Scientist: A loop proline, flanked by a cysteine and an isoleucine, marks this site on a SirA family protein from Rhodobacterales.

The target sequence is: MNFDDHLNATGALCPIPVLKAQKRLKKLKSGDILNILADDPAAVIDFPHFCSEQGHTLIKIEDHKDCKSFFIRKT

The starting design, a 70-residue helical minibinder, is: GSEEKKLKEQAKEALDILKELVEESENIEEAKKEIKKILKILSKKHKDELYKKFFKYIMKEFDEYLKSLQ

This is the structural model for those sequences.
């Protein structure tokens, strides 16, 4: 899936992946897509709630061997 | 132990990111409110006592940082 920015947050525990995503998203434009990698098991809970709270769209979660990739469209 | 040491190191990194979010904002009060909403919703979704202690520590240190800006 295409994206406008990419962020690797593997190795980080909650809330760091969400905080890194927030920092990057503030620099993006409405409609831009951020792809973020995370291996914290909490990420699958955290990102849907983060997106709902901030009004972003969680487009897709891709499973990889050792992590997951989250695609977030900035509102 | 070793796990607690790693969590403290991660908490320091989280705090650094929070400080950057404030310092890069155009409106400190809006940034503060936005950050508190994010931390609140994440802390509510985790019932694990270790995560709760982790969030309490981050929020306490962040509040102290905000006071130092006044």
């Amino acid at each position: 899936m295409n994206f406008d920015d990419h962020l690797n947050a593997t190795g980080a525990l909650c809330p760091i992946p969400v905080l890194k995503a927030q920092k990057r998203l503030k620099k993006l434009k409405s409609g831009d897509i951020l792809n973020i990698l995370a291996d914290d098991p909490a990420a699958v809970i955290d990102f849907p709630h983060f997106c709902s709270e901030q009004g972003h769209t969680l487009i897709k979660i891709e499973d990889h061997k050792d992590c997951k990739s989250f695609f977030i469209r900035k509102t | 132990g070793s796990e607690e040491k790693k969590l403290k190191e991660q908490a320091k990194e989280a705090l650094d990111i929070l400080k950057e979010l404030v310092e890069e904002s155009e409106n400190i009060e809006e940034a503060k409110k936005e950050i508190k909403k994010i931390l609140k919703i994440l802390s509510k979704k985790h019932k694990d006592e270790l995560y709760k202690k982790f969030f309490k520590y981050i929020m306490k240190e962040f509040d102290e940082y905000l006071k130092s800006l006044q």

Colleague: That is the target's Pro15, which binder helices 2 and 3 rest against. All the structures and binding outcomes here are computer predictions, not measurements. Each step mutates the parent, meaning the best binder so far, and is compared with it.

Scientist: What comes of Leu39Tyr and Ile41Val, in helix 2?

Colleague: They are predicted to destabilize the complex greatly, so the parent stays. Leu39 lies against target Pro15, whereas tyrosine only grazes it. Val41 keeps target His49 and adds Glu53. A poor fit of the larger ring is plausible, though neither mutation is isolated.

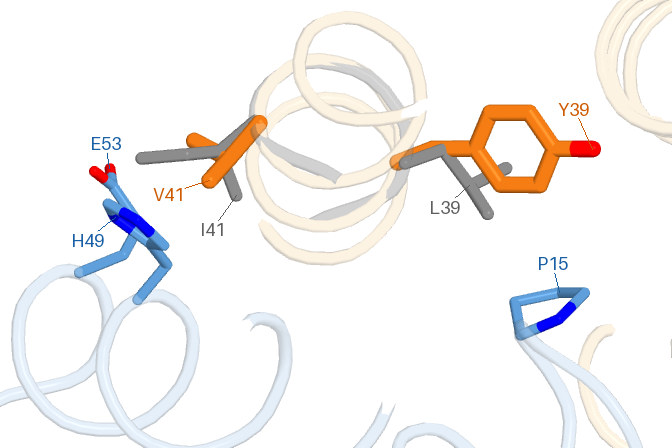
Leu39Tyr and Ile41Val near target Pro15, His49 and Glu53, with old side chains gray, new ones orange and target residues blue. Each close-up shows one of several predicted models, with close polar atoms joined by dashes; a bond that most other predictions lack is treated as absent in the text.

Scientist: And Ile41Ser, with Phe54Leu in helix 3?

Colleague: Predicted stability is about unchanged, and neither is kept. Ser41 trades packing on target His49 for hydrogen bonds to His49 and Glu53. Leu54 only brushes target Pro15, where phenylalanine makes fuller contact. The polar gains may offset the lost packing.

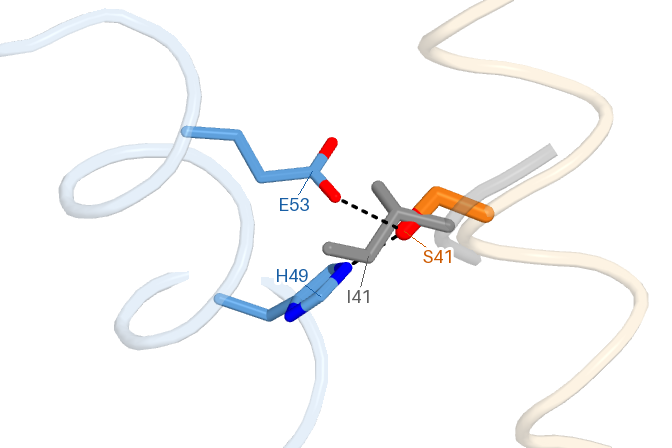
Ile41Ser beside target His49 and Glu53.

Scientist: How about Ile17Trp and Glu24Tyr, in helix 1?

Colleague: They roughly tie with the parent in silico and are set aside. Trp17 covers target Leu19 and Lys20, as isoleucine does, and reaches Ile16 too. Tyr24 gives up the salt bridge to target Lys23, and binder Gln10 and Glu13 slip off Ile16, so gains and losses may cancel.

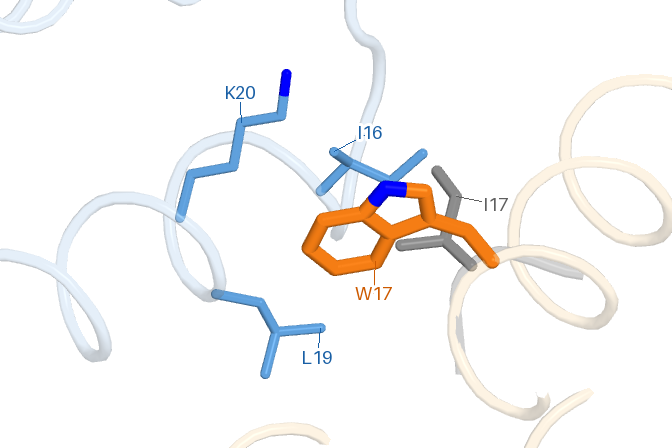
Ile17Trp with target Ile16, Leu19 and Lys20, the old binder overlaid on the new pose.

Scientist: What about Glu13Tyr in helix 1 and Leu42Tyr in helix 2?

Colleague: This pair underperforms badly in silico and is dropped. Tyr13 replaces a salt bridge to target Lys20 with a hydrogen bond. Leu42 sits on target Val18 and Asp46; tyrosine also reaches Cys14 and Pro15 and bonds to the Asp46 backbone. But binder Ile38 loses target Phe50 and Gln54, suggesting that the ring displaces its neighbors.

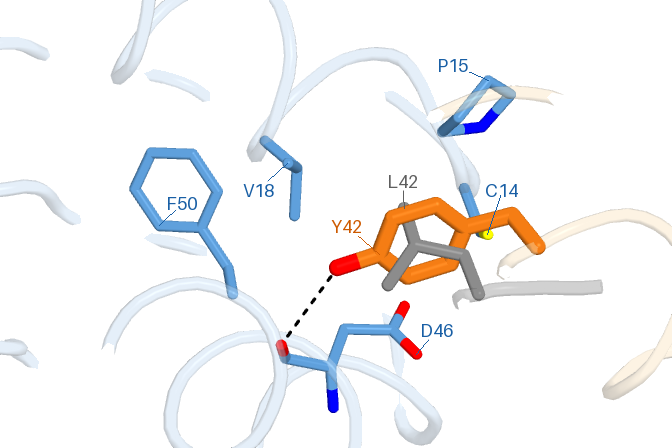
Leu42Tyr among target Cys14, Pro15, Val18, Asp46 and Phe50.

Scientist: And Glu24Lys, with Lys45Ala at the end of helix 2?

Colleague: Little change is predicted, so the parent stands. Reversing the charge at 24 removes the salt bridge to target Lys23, which again seems dispensable. Alanine still touches target His49, so that contact needs no long, charged side chain.

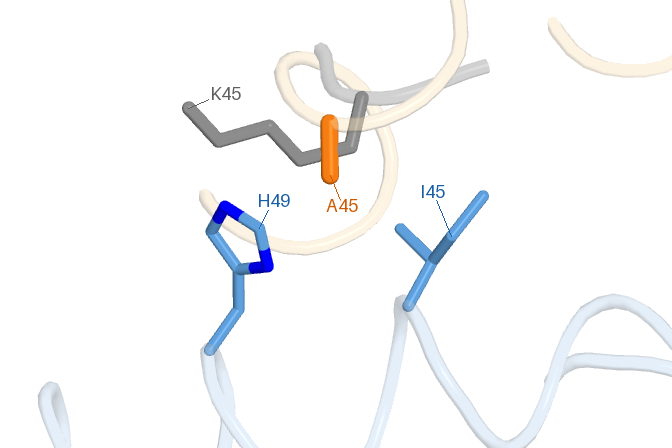
Lys45Ala beside target Ile45 and His49.

Scientist: What do Gln10Val and Ala14Phe do in helix 1?

Colleague: A large destabilization is predicted, and both are discarded. In the parent, Gln10 hydrogen-bonds to the backbone of target Gly11 and Leu13, and Ala14 sits against target Ile16. The mutant cannot be placed reliably, so its contacts are unknown. Valine's side chain cannot make those bonds, and phenylalanine may be too big; either could be responsible.

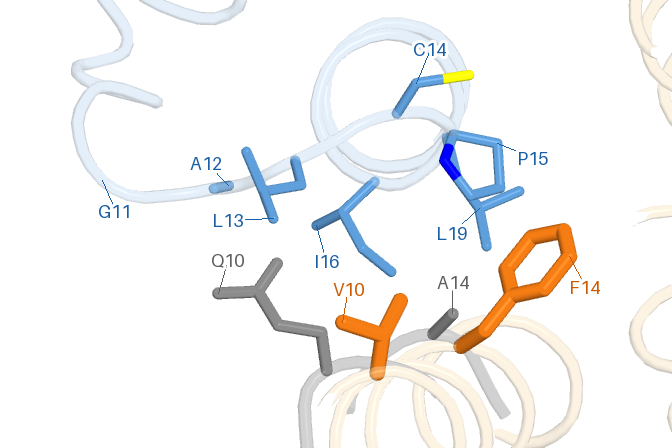
Gln10Val and Ala14Phe with target Gly11 through Ile16, and Leu19.

Scientist: How does Leu7Met, in helix 1, fare with Ile41Met?

Colleague: It comes out about level in silico, and neither is carried forward. Either side chain at 7 merely skims target Leu13. Met41 keeps target His49 and extends to Phe50, with no evident benefit.

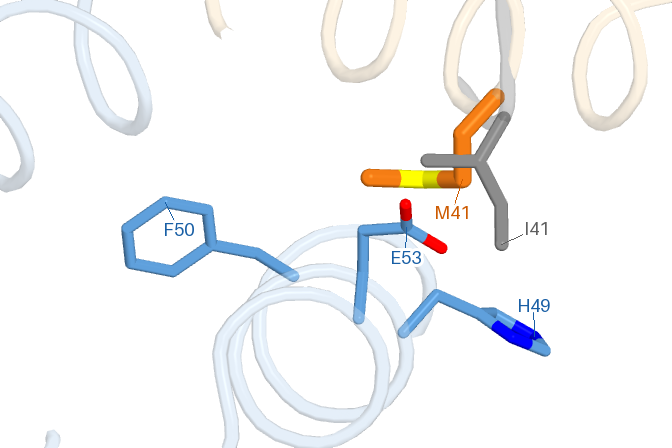
Ile41Met with target His49, Phe50 and Glu53.

Scientist: And Glu34Ser with Ile41Asn, both in helix 2?

Colleague: They are predicted to destabilize the complex sharply, leaving the parent in place. Glu34 hydrogen-bonds to target Gln22, pairs with Lys26 and lies against Gln54; the short serine hardly reaches this polar patch. Asn41 shifts from target His49 to Glu53. Since position 41 tolerates serine and methionine, I suspect Ser34 more.

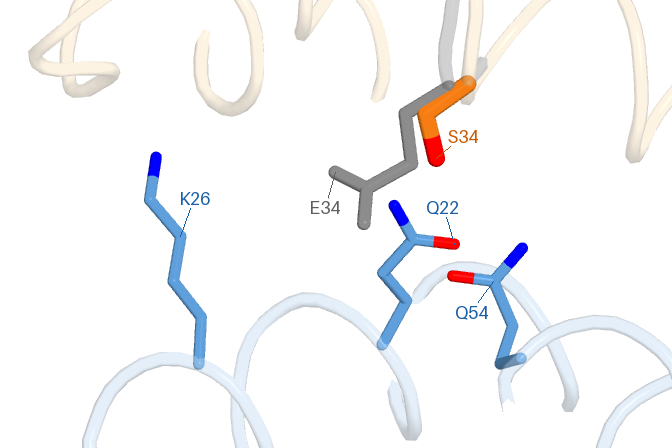
Glu34Ser facing target Gln22, Lys26 and Gln54.

Scientist: What about Lys45Leu, with Phe55Met in helix 3?

Colleague: This pair outperforms the parent in silico and becomes the new parent. Leu45 keeps target His49 and adds Ile45, a natural partner for a nonpolar side chain. Met55 stays on target Pro15 but lacks phenylalanine's contact with Cys14, while binder Ala14 gains Pro15. The added hydrophobic packing may explain the gain, but the mutations' shares cannot be separated.

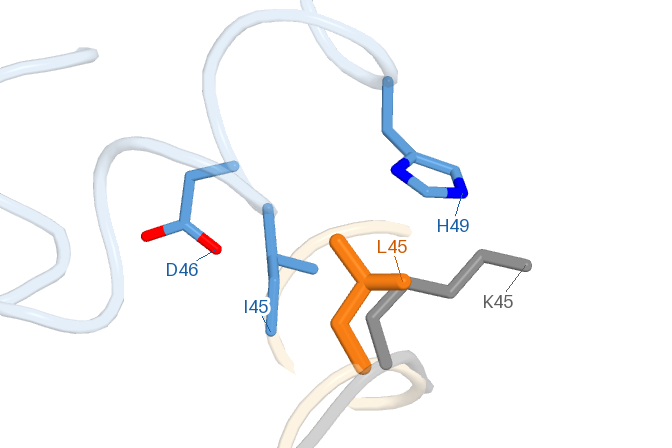
Lys45Leu with target Ile45, Asp46 and His49.

Scientist: What follows from Gly1Ser, at the N-terminus, and Ile41Gly?

Colleague: The step is about neutral in silico and is not adopted. Residue 1 makes no lasting target contact either way. Ile41 now leans on target Glu53, and glycine scarcely touches it, so this side chain appears to contribute little.

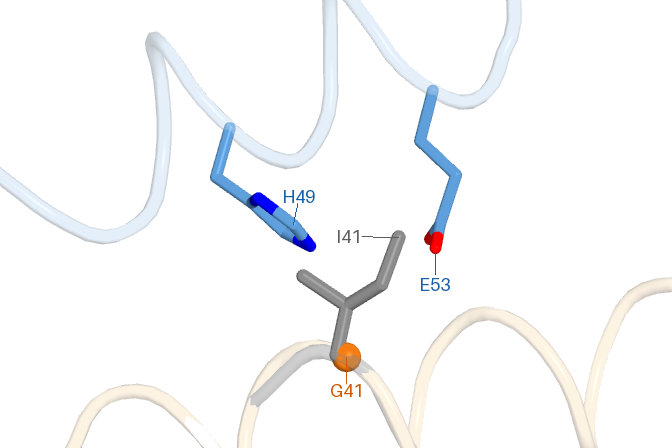
Ile41Gly beside target His49 and Glu53.

Scientist: And Leu18Lys in helix 1, with Ile38Phe in helix 2?

Colleague: That design underperforms by a wide margin in silico and is rejected. Lys18 still meets target Leu19, but brings a charge to a hydrophobic contact. Phe38 keeps target Phe50 while leaving Gln22 and Gln54 for Pro15 and Leu19. The charge, the redirected bulk or both could be costly.

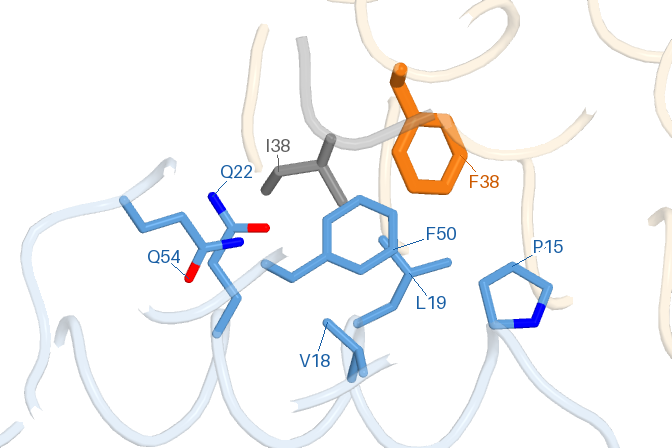
Ile38Phe among target Pro15, Val18, Leu19, Gln22, Phe50 and Gln54.

Scientist: How about His46Ser, in the loop after helix 2, with Met55Ser?

Colleague: They are predicted to destabilize the complex severely, so neither stays. His46 touches target Ala42 and hydrogen-bonds to Asp46, while Met55 covers target Pro15. Neither serine holds a steady contact, probably because both are too short.

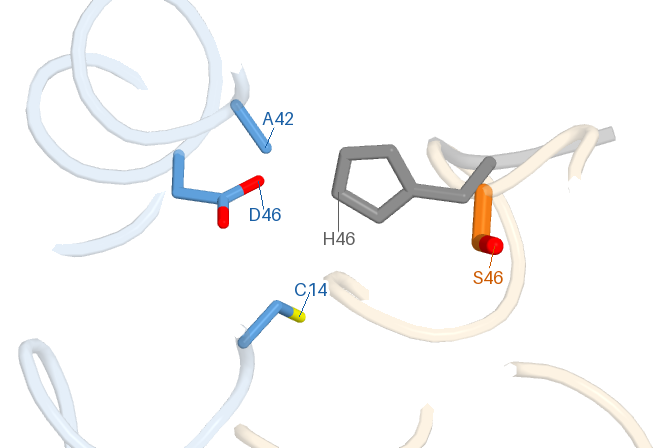
His46Ser near target Cys14, Ala42 and Asp46.

Scientist: What do Ile38Val and Leu45Phe give?

Colleague: They underperform in silico, and the parent remains. The smaller Val38 retains target Phe50 and Gln54 but loses Gln22, and binder Glu34 loses its hydrogen bond there too. Phe45 holds target His49 but not Ile45. Shape seems to matter beyond hydrophobicity, at one position or both.

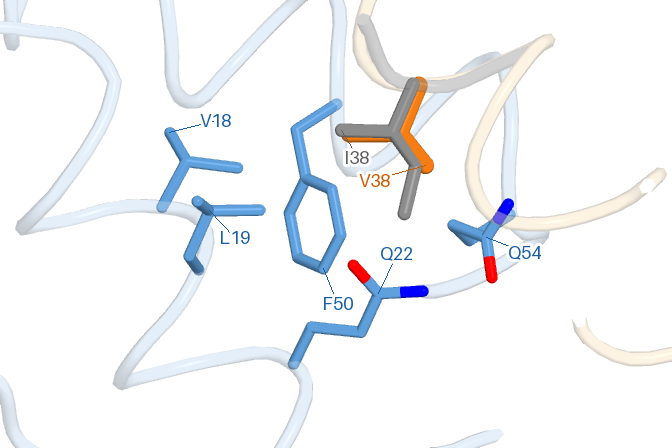
Ile38Val with target Val18, Leu19, Gln22, Phe50 and Gln54.

Scientist: And Leu21Met with Glu23Gln, in helix 1?

Colleague: Predicted stability hardly moves, so they are left out. Met21 preserves leucine's contacts with target Gln22 and Lys23 and adds Leu19, apparently serving as a fair substitute. Binder position 23 has no steady partner on the target before or after.

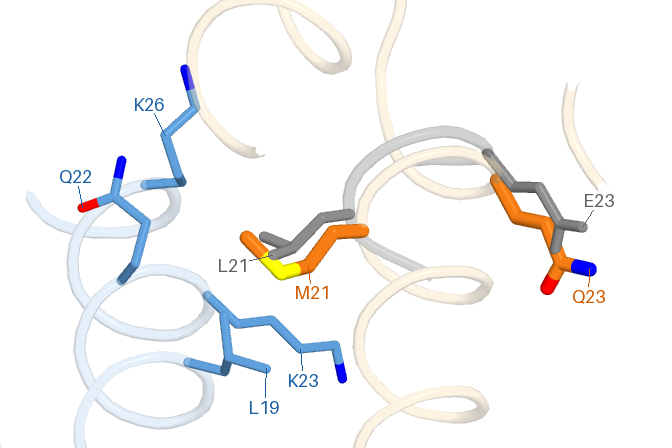
Leu21Met and Glu23Gln with target Leu19, Gln22, Lys23 and Lys26.

Scientist: What about Leu21Val, with Lys37Ile in helix 2?

Colleague: This step is predicted to destabilize the complex and is not kept. Val21 stays on target Lys23 but exchanges Gln22 for Lys26. Ile37 still touches target Glu53, without lysine's complementary charge. Shorter reach at 21 or lost attraction at 37 might account for it.

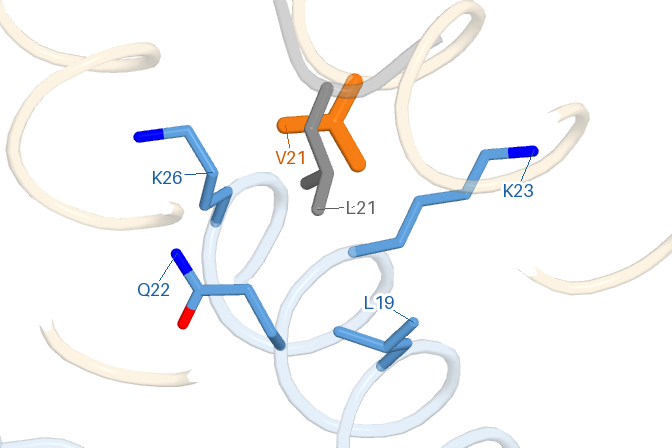
Leu21Val with target Leu19, Gln22, Lys23 and Lys26.

Scientist: How do Leu18Gln and Phe54Tyr fare?

Colleague: In silico they underperform the parent, which is retained. Gln18 touches target Leu19 as leucine does, and neither ring at 54 steadily engages the target, so the contacts do not explain it. A polar group against Leu19 may be unfavorable, which would also fit Leu18Lys.

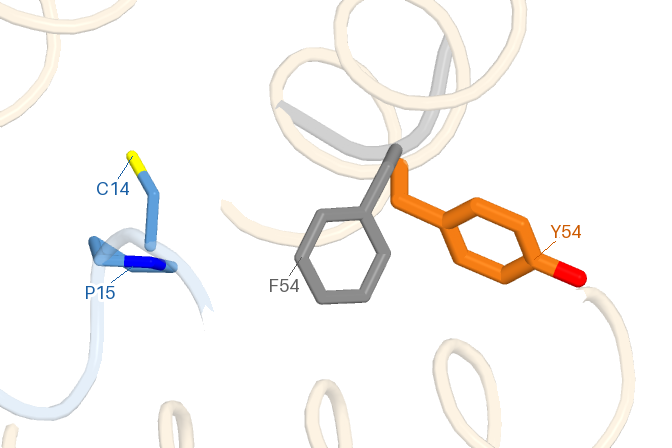
Phe54Tyr with target Cys14 and Pro15.

Scientist: And Glu34Asn with Phe54Leu?

Colleague: No real difference is predicted, and the parent carries on. Asn34 gives up the bonds to target Gln22 and Lys26 but hydrogen-bonds to Gln54, while Leu54 just brushes target Cys14. So the lost salt bridge alone is unlikely to explain the Glu34Ser step; reaching this patch with some polar bond may suffice.

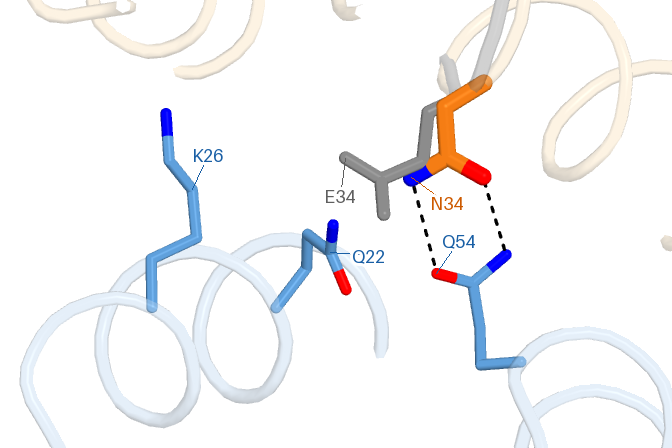
Glu34Asn facing target Gln22, Lys26 and Gln54.

Scientist: What about His46Lys, with Leu50Phe in helix 3?

Colleague: Together they are predicted to stabilize the complex, and both are kept. Lys46 replaces histidine's hydrogen bond to target Asp46 with a salt bridge, and lies against Cys14 instead of Ala42. The binder's new Phe50 reaches target Leu13, where leucine has no steady contact. Binder Leu39 and Tyr51 also regain target Pro15 and Cys14, respectively. Charge pairing and fuller coverage of the loop could each contribute.

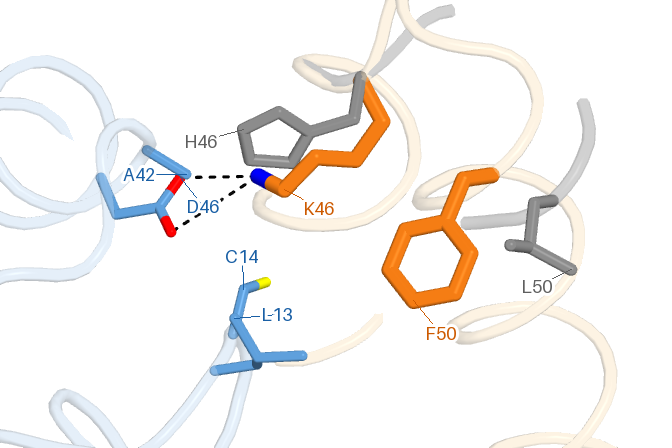
His46Lys and Leu50Phe with target Leu13, Cys14, Ala42 and Asp46.

Scientist: Which design is best overall?

Colleague: The one carrying Lys45Leu, His46Lys, Leu50Phe and Phe55Met, which far outperforms the start in silico and has a confidently predicted interface.

Its sequence is: GSEEKKLKEQAKEALDILKELVEESENIEEAKKEIKKILKILSKLKKDEFYKKFMKYIMKEFDEYLKSLQ

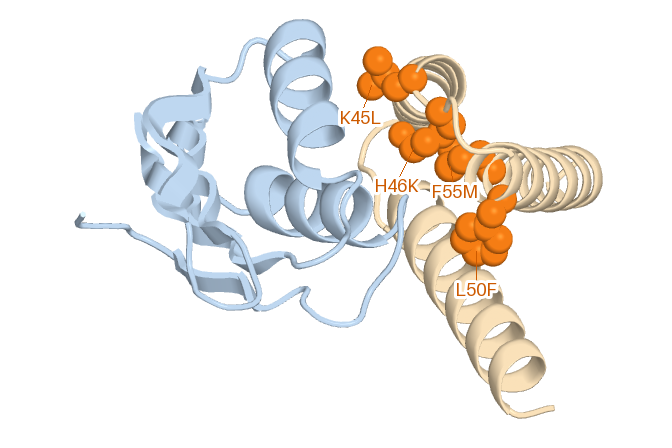
The final complex, with the target pale blue, the binder pale orange and side chains that differ from the start as orange spheres.

Scientist: So what does this target want from a binder?

Colleague: The mutations come in pairs, so individual preferences are inferred. The predictions favor nonpolar cover for the target's Leu13, Cys14 and Pro15, supplied by binder Leu39, Phe50, Tyr51, Met55 and Ile58. They also favor leucine at binder position 45, against target Ile45 and His49, and lysine at 46, opposite target Asp46.

Elsewhere on the binder, they favor keeping aliphatic Leu18, Ile38 and Leu42, leucine or methionine at 21, and a small Ala14. Gln10 suits the target's loop backbone, Lys37 complements target Glu53, and glutamate or asparagine at 34 reaches the patch around target Gln54. Binder positions 24 and 41 look permissive.

The predictions disfavor designs with aromatic rings at binder positions 14, 38, 39 or 42, polar residues at 18, or serine at 34, 46 or 55. They favor side chains that fit without disturbing their neighbors over those that simply touch more of the target.